# A Walk Along the Interface of a Helical Binder for a Muconolactone Isomerase Domain Protein

## The target and its site

The target was a muconolactone isomerase domain-containing protein from Bacteroidota, possibly one domain of a longer chain. The family is named for an enzyme in the bacterial breakdown of aromatic compounds.

Target sequence: MKRIIVDIVSNLDAIPNLQDLLPLEFAASLALKEKGVLENLFTKEDRMGAVLIFQDLELEQAKDAVSKLPLFDYFEKVEYFEVSKHF

The site was mostly helical, running from Leu18 to Glu34, with Asn17 and Arg47 contributed by loops. Its middle was greasy: Leu22, Pro23, Leu24, Phe26, Ala27 and Leu30. Charged residues lay among and around these, namely Asp20, Lys33, Glu34 and Arg47.

The binder was a 90-residue minibinder that met the target with its helices 3 and 4.

Starting binder sequence: MKELKFLKALLDFYEEGKDKSSKEKLKLAEKFLKELEKKFGKDKNYKNFIKALKLFIKIYKKTGNADEAFDSFVESMLEGAILLEKKLKQ

In silico complex, binder last:
Amino acid sequence: MKRIIVDIVSNLDAIPNLQDLLPLEFAASLALKEKGVLENLFTKEDRMGAVLIFQDLELEQAKDAVSKLPLFDYFEKVEYFEVSKHF
Amino acid sequence: MKELKFLKALLDFYEEGKDKSSKEKLKLAEKFLKELEKKFGKDKNYKNFIKALKLFIKIYKKTGNADEAFDSFVESMLEGAILLEKKLKQ
Repeated sequence: MKRIIVDIVSNLDAIPNLQDLLPLEFAASLALKEKGVLENLFTKEDRMGAVLIFQDLELEQAKDAVSKLPLFDYFEKVEYFEVSKHF
Repeated sequence: MKELKFLKALLDFYEEGKDKSSKEKLKLAEKFLKELEKKFGKDKNYKNFIKALKLFIKIYKKTGNADEAFDSFVESMLEGAILLEKKLKQ
């Protein structure tokens, strides 16, 4: 089963207006989960980003979805890994 | 203070909803949205909190299940509310 792992590097503590954006970011991620394309959302314990696991979409669609996240302008680095899920 | 009233309203919403069924959580969220719109709806500082709650409700109406994301959603709102209080205190 194909997956796309997205590794997001961001410093939450450096984001202006984080108070306004956090609930929107969570809601946007939840919407992707309910569409069936976001399997998992992980937030990094050091507050330096997140990891997303997408399913059932192509790489360009995953890039488009990530670019529409409320915090996107503050992502310092975004890496995409196309992977095969075995279990 | 308005931001302290918002924080209290969020905490009350969480405490009332955390042990309820998904259907009851949704009813409480709809009631809470009405309260937020009445008390905070004209204040731009709370616009995105209200928008996020509307989105949360819309998603859970479609699925009928609020349990999986309820705690995480409220935590995102509480973190935002605490940051807003700190920002306005300055």

On helix 3, Phe49 and Ala52 packed against the target's Pro23, Leu55 against Ala27, and Phe56, Ile59 and Tyr60 against Leu30. On helix 4, Ser72, Phe73 and Ser76 lay against Phe26, while Leu83 and Leu84 reached Gln19. Glu68 paired with Lys33 and Glu79 with Arg47, both as salt bridges.

None of these binders was ever made or tested; structures and binding effects alike are computed predictions. Each variant below is compared with the parent, meaning the best design up to that point.

## Helix 4 and the start of helix 3

The first variant carried glycine 80 to alanine, on helix 4. With no side chain, Gly80 made only slight contact with the target's Gln19. Affinity for the target, with the starting design as reference, was predicted to increase, so this variant became the parent. Ala80 packed against Gln19, Leu22 and Pro23, although Asn48, Thr63 and Ala69 each lost a contact. The added methyl group probably helped by giving this greasy stretch something to pack on.

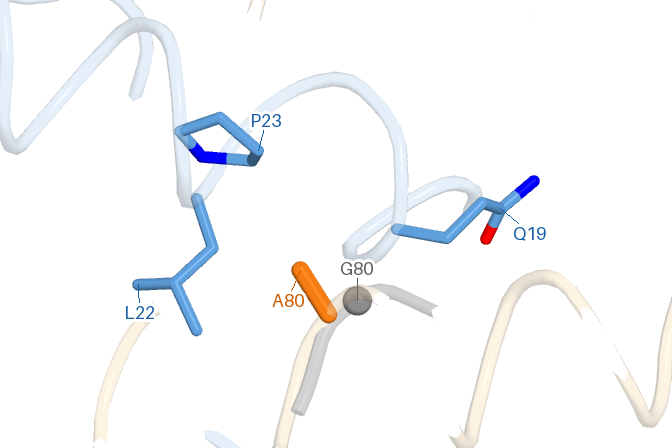
Glycine 80 to alanine, near the target's Gln19, Leu22 and Pro23, with the old side chain in gray, the new one in orange and the target's residues in blue. Here and below, any dashes link polar atoms that lie close in one sampled model; only those that persist from model to model count as bonds in the text.

The next variant combined asparagine 48 to tyrosine, phenylalanine 49 to leucine, tyrosine 60 to tryptophan and serine 76 to leucine. In the parent, the Asn48 side chain hydrogen-bonded to the backbone of the target's Asp20 and packed on Leu24; Phe49 touched Pro23, Tyr60 touched Leu30, and Ser76 touched Phe26. Here's my read on the four together: probably a loss in affinity, so the parent stayed. Tyr48 kept only Leu24, Trp60 had no lasting contact, and Met77 lost Pro23, while Leu49 and Leu76 held their old partners. Fewer contacts may explain the drop, but no single mutation can be blamed.

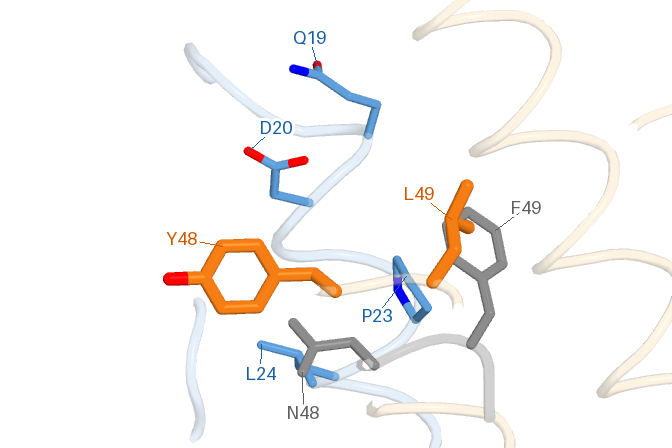
Asparagine 48 to tyrosine and phenylalanine 49 to leucine, beside the target's Gln19, Asp20, Pro23 and Leu24.

Asparagine 48 to proline was then tried alone, replacing the side chain that hydrogen-bonded to Asp20's backbone and packed on Leu24. In terms of binding the target, the mutation presumably made the binder inferior to the parent, which was kept. Pro48 packed on Asp20 but lost Leu24, while Lys87 gained a hydrogen bond to Asn17. Proline's side chain cannot hydrogen-bond, and losing that interaction is a likely cost.

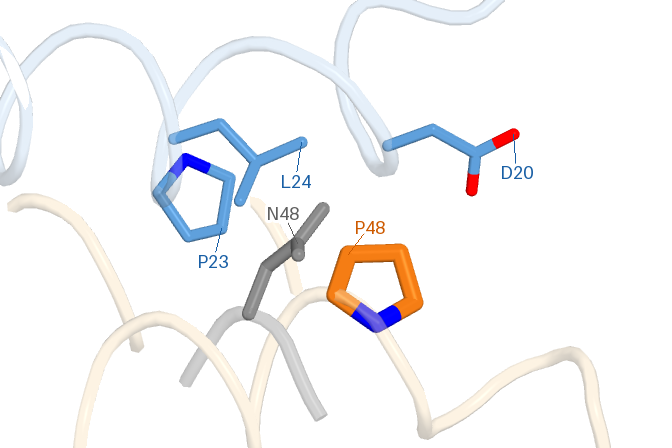
Asparagine 48 to proline, beside the target's Asp20, Pro23 and Leu24.

Four helix 4 mutations came next: phenylalanine 73 to methionine, glutamate 79 to leucine, leucine 83 to phenylalanine and leucine 84 to asparagine. Phe73 had packed on the target's Phe26; Glu79 had packed on Leu22 and bridged to Arg47; Leu83 had covered Leu18 and Gln19; and Leu84 had met Gln19. After these changes, the binder was predicted to hold on to the target far more loosely than the parent did, and the parent stayed. The model found no dependable placement for the variant, so its new contacts cannot be read. Leucine cannot form a salt bridge with Arg47, which may have contributed, but the four effects cannot be separated.

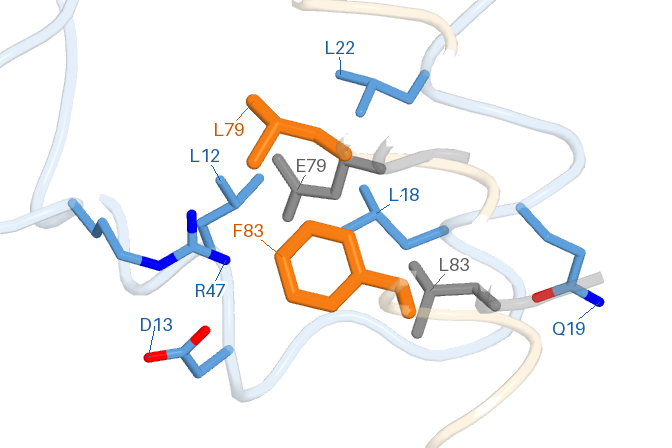
Leucine 83 to phenylalanine and glutamate 79 to leucine, with the variant laid onto the earlier design's pose near the target's Leu12, Asp13, Leu18, Gln19, Leu22 and Arg47.

## Along helix 3

Threonine 63 to serine changed a residue near the end of helix 3 that had no lasting contact with the target in the parent. By prediction, the variant performed like the parent, which was retained. Ser63 hydrogen-bonded to the target's Glu34, and Ala69 regained packing on Leu30. These small gains evidently did not shift the prediction, and the contacts do not show why.

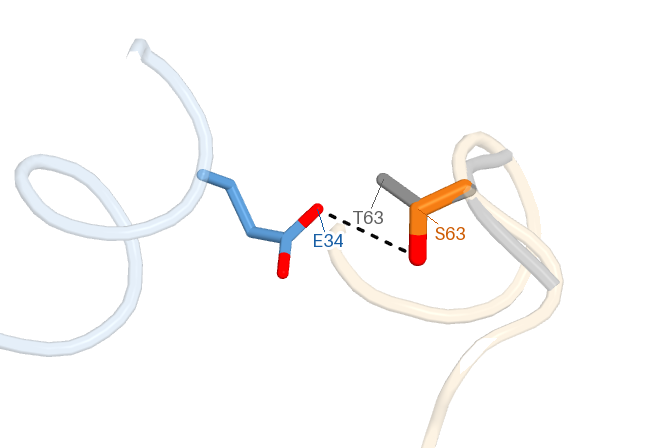
Threonine 63 to serine near the target's Glu34, with the old binder laid onto the new pose.

Phenylalanine 49 to glutamine took away an aromatic ring that packed on the target's Pro23. Affinity for the target, with the parent as reference, was predicted to be maintained, and the mutation was not carried forward. Gln49 only grazed Pro23, but Asn48 picked up Asp20, Ala52 picked up Leu24 and Thr63 picked up Glu34. Those gains may have offset the lost ring.

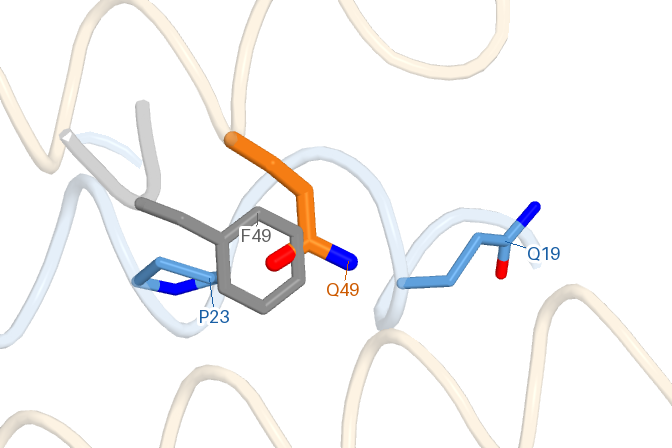
Phenylalanine 49 to glutamine, beside the target's Gln19 and Pro23.

Leucine 55 to isoleucine altered a mid-helix residue that packed on the target's Ala27. Here's my read on it: probably a gain in affinity, and this variant became the new parent. Ile55 packed on Ala27 just as Leu55 had, so the contacts do not explain the gain. The two side chains are equally greasy and differ only in where they branch, so a slightly better fit is a reasonable guess.

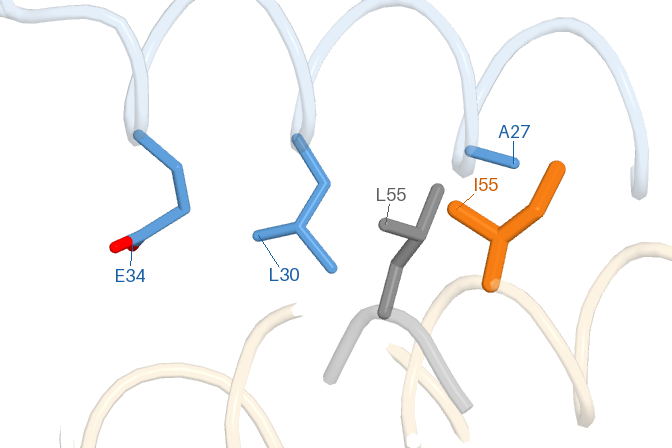
Leucine 55 to isoleucine, beside the target's Ala27, Leu30 and Glu34.

## Helices 3 and 4 around proline 23 and phenylalanine 26

The next variant joined asparagine 48 to phenylalanine, phenylalanine 49 to methionine, alanine 52 to serine and phenylalanine 73 to histidine. Asn48 had held Asp20's backbone and packed on Leu24, Phe49 and Ala52 had packed on Pro23, and Phe73 had packed on Phe26. In terms of binding the target, the set presumably made the binder far inferior to the parent, which stayed in place. No reliable pose emerged, so the new contacts are unknown. Serine and histidine are more polar than the residues they replaced, a plausible handicap on a greasy surface, though the blame cannot be divided.

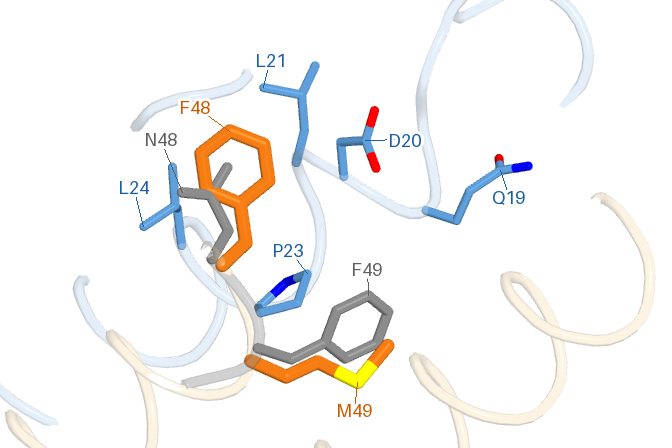
Asparagine 48 to phenylalanine and phenylalanine 49 to methionine, beside the target's Gln19, Asp20, Leu21, Pro23 and Leu24.

Serine 72 to asparagine was a single mutation on helix 4, where the small Ser72 packed on the target's Phe26. After it, the binder was predicted to hold on to the target more loosely than the parent did, and the parent was kept. Asn72 made only a glancing contact with Phe26, and the salt bridge between Glu68 and Lys33 disappeared. The larger, more polar side chain probably suited the space beside an aromatic ring less well.

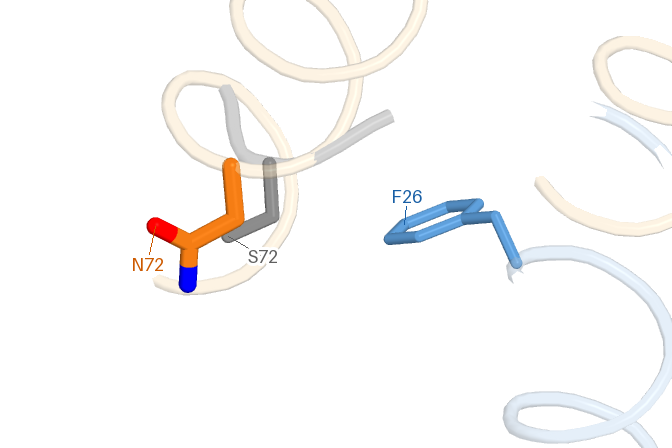
Serine 72 to asparagine, beside the target's Phe26.

Another set brought together isoleucine 55 to glycine, serine 72 to glutamine, methionine 77 to tryptophan and leucine 83 to asparagine. Ile55 had packed on Ala27, Ser72 on Phe26, Met77 on Pro23, and Leu83 on Leu18 and Gln19. The prediction was that this variant far underperformed the parent, which remained. Again the model could not settle the binder on the site. Two greasy side chains had been lost, at 55 and 83, which may have mattered, but nothing here isolates them.

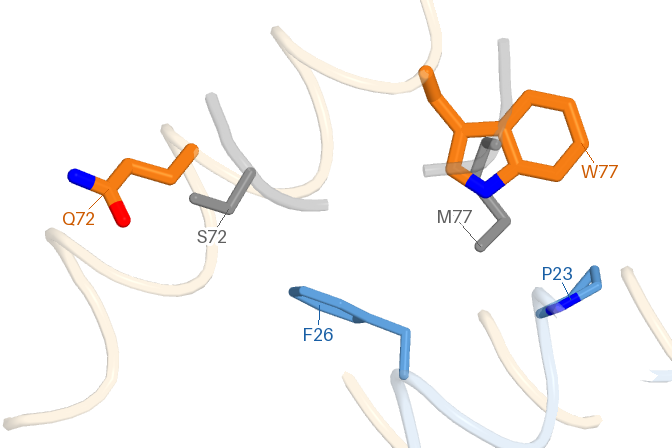
Methionine 77 to tryptophan and serine 72 to glutamine, with the variant laid onto the earlier design's pose near the target's Pro23 and Phe26.

The following variant combined asparagine 48 to proline, phenylalanine 49 to glutamine, tyrosine 60 to glutamine and serine 76 to isoleucine. The old residues had touched, in turn, Asp20 and Leu24, Pro23, Leu30, and Phe26. Affinity for the target, with the parent as reference, was predicted to increase, and all four mutations were carried forward in a new parent. Pro48 packed on Asp20 and Leu24, whereas Gln49 and Gln60 made only faint contact with Pro23 and Leu30. Ile76 covered both Leu22 and Phe26, while Ala80 let go of Leu22. The greasy Ile76 may have helped, but it was never tested alone.

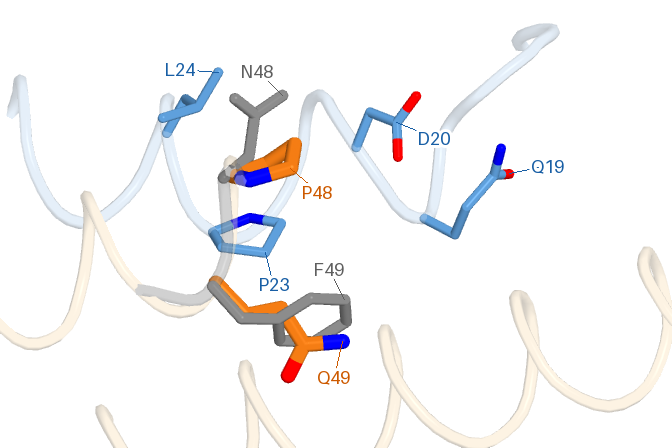
Asparagine 48 to proline and phenylalanine 49 to glutamine, beside the target's Gln19, Asp20, Pro23 and Leu24.

Serine 72 to asparagine was then repeated in this new parent, where Ser72 still packed on Phe26. Here's my read on it: probably a loss in affinity, so the parent stayed. This time Asn72 kept its packing on Phe26, Thr63 gained Glu34, and Lys87 gained a hydrogen bond to Asn17. The contacts therefore do not explain the loss, though a poor match between a bulkier polar group and the aromatic ring remains possible.

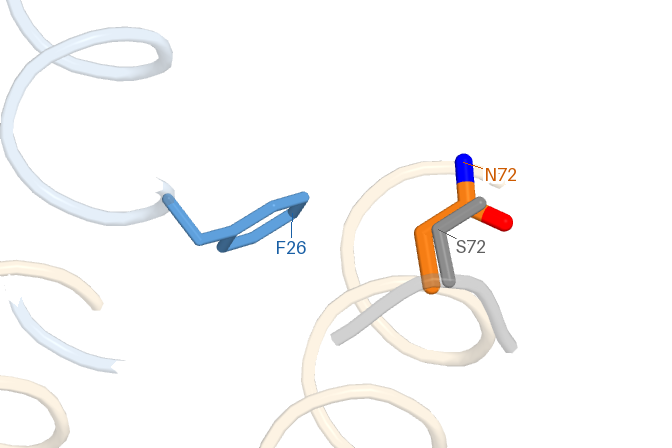
Serine 72 to asparagine in the later parent, beside the target's Phe26.

## Helix 1 and the middle of the contact face

Leucine 11 to isoleucine fell on helix 1, where Leu11 had no lasting contact with the target. In terms of binding, the mutation presumably made the binder on par with the parent, which was kept. Ile11 did not touch the target either, and swapping one greasy residue for another away from the interface would be expected to change little.

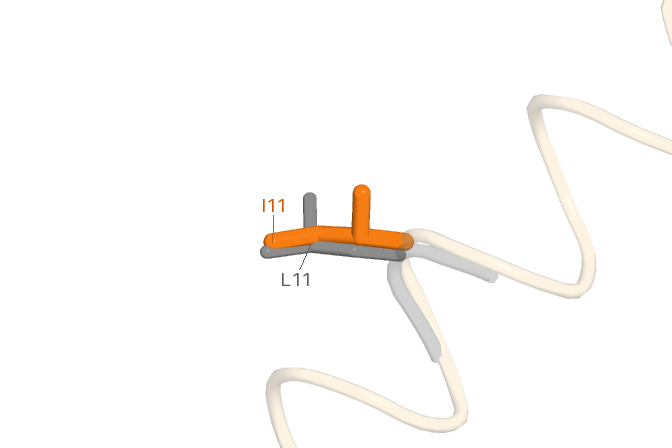
Leucine 11 to isoleucine, with no target residue close enough to be drawn.

Lysine 8 to glutamine, also on helix 1, removed a positive charge from a residue that did not contact the target. After it, the binder was predicted to hold on to the target about as tightly as the parent did, and the parent stayed. Gln8 made no contact, so the charge was probably too remote to matter.

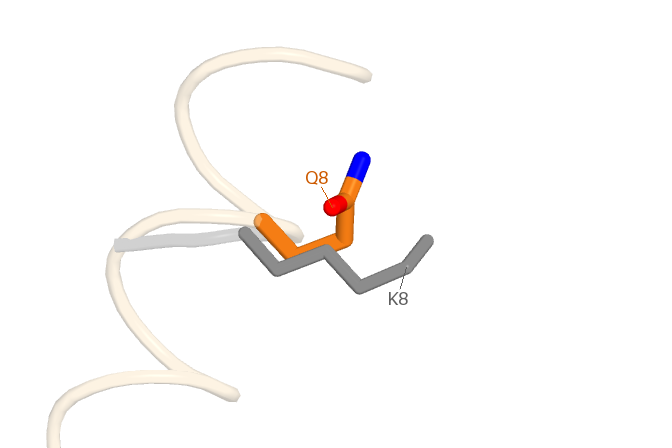
Lysine 8 to glutamine, with no target residue close enough to be drawn.

Alanine 52 to valine returned to helix 3, where Ala52 packed on the target's Pro23. The variant was predicted to underperform the parent, which was retained. Val52 packed on both Pro23 and Ala27, but Ile59 lost Ala31. The extra bulk may have disturbed the fit nearby, costing more than the new contact gave.

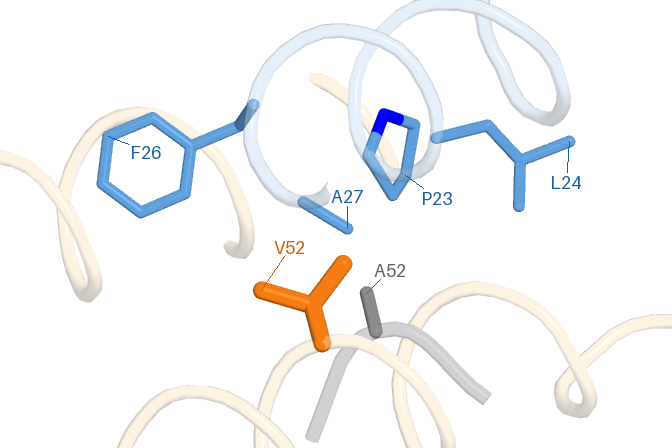
Alanine 52 to valine, beside the target's Pro23, Leu24, Phe26 and Ala27.

Tyrosine 14 to arginine put a positive charge on helix 1, at a residue with no lasting contact. Affinity for the target, with the parent as reference, was predicted to be maintained, and the mutation was not adopted. Arg14 found no partner on the target, which fits the flat result.

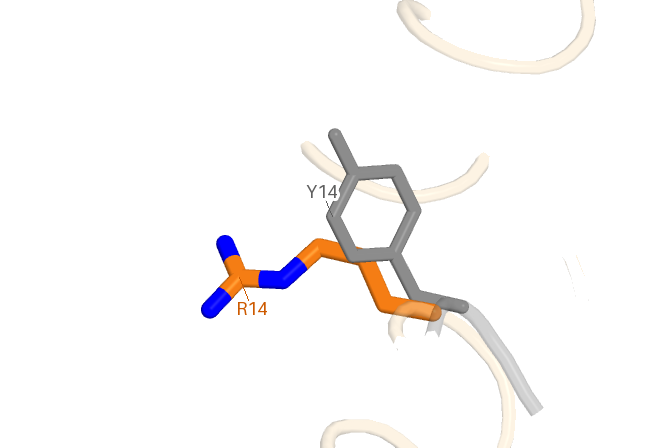
Tyrosine 14 to arginine, with no target residue close enough to be drawn.

One more variant combined alanine 52 to methionine, isoleucine 55 to lysine, phenylalanine 73 to histidine and glutamate 79 to methionine. Ala52 had packed on Pro23, Ile55 on Ala27 and Phe73 on Phe26, while Glu79 had packed on Leu22 and bridged to Arg47. Here's my read on the set: probably a large loss in affinity, leaving the parent in place. No trustworthy pose was obtained. Methionine cannot replace glutamate's charge opposite Arg47, a likely cost, but the other three changes could have contributed as much.

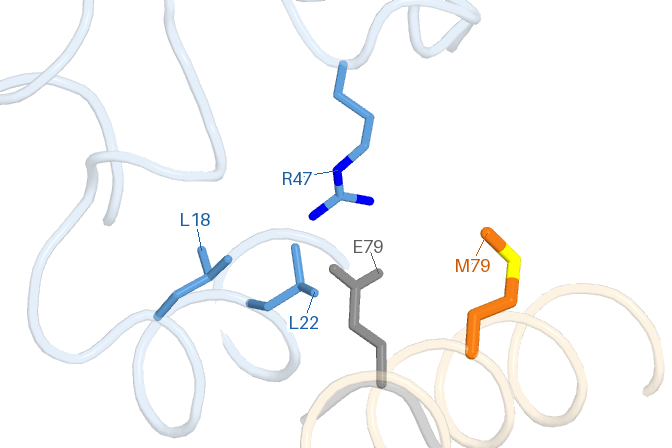
Glutamate 79 to methionine, with the variant laid onto the earlier design's pose near the target's Leu18, Leu22 and Arg47.

The best design overall was therefore the parent that combined Pro48, Gln49, Ile55, Gln60, Ile76 and Ala80. It was predicted to bind far better than the starting design.

Final binder sequence: MKELKFLKALLDFYEEGKDKSSKEKLKLAEKFLKELEKKFGKDKNYKPQIKALKIFIKIQKKTGNADEAFDSFVEIMLEAAILLEKKLKQ

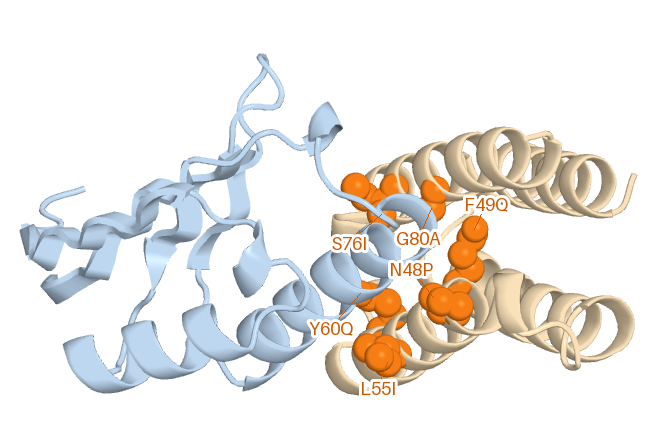
The whole final complex, with the target in pale blue, the binder in pale orange and the side chains that differ from the start as orange spheres.

## What this target wants from a binder

The predictions favor a greasy stripe along helices 3 and 4, set against the target's leucines, Pro23, Phe26 and Ala27. Position 55 favored isoleucine over leucine. Position 80 favored alanine over glycine. Isoleucine at 76 belonged to a successful set, so its own value is likely but unproven.

Small residues were favored where the helices ran close to the target. Ala52 did better than valine, and Ser72 did better than asparagine in two different parents. Larger side chains are best avoided at both positions.

Charge was useful where it had a partner. In the final model, Glu79 paired with Arg47, Glu68 with Lys33, and Lys62 with Glu34. Both sets that replaced Glu79 with a greasy residue were predicted to do far worse, but always alongside other changes. The same doubt covers Phe73, Leu83 and Leu84: keeping them is the cautious choice, not a demonstrated need.

Position 48 depended on its surroundings, since proline looked harmful alone yet formed part of a successful set. Position 49 tolerated glutamine, so its aromatic ring seems dispensable. The helix 1 positions tested, 8, 11 and 14, made no contact and changed nothing noticeable, so they offer little leverage on binding.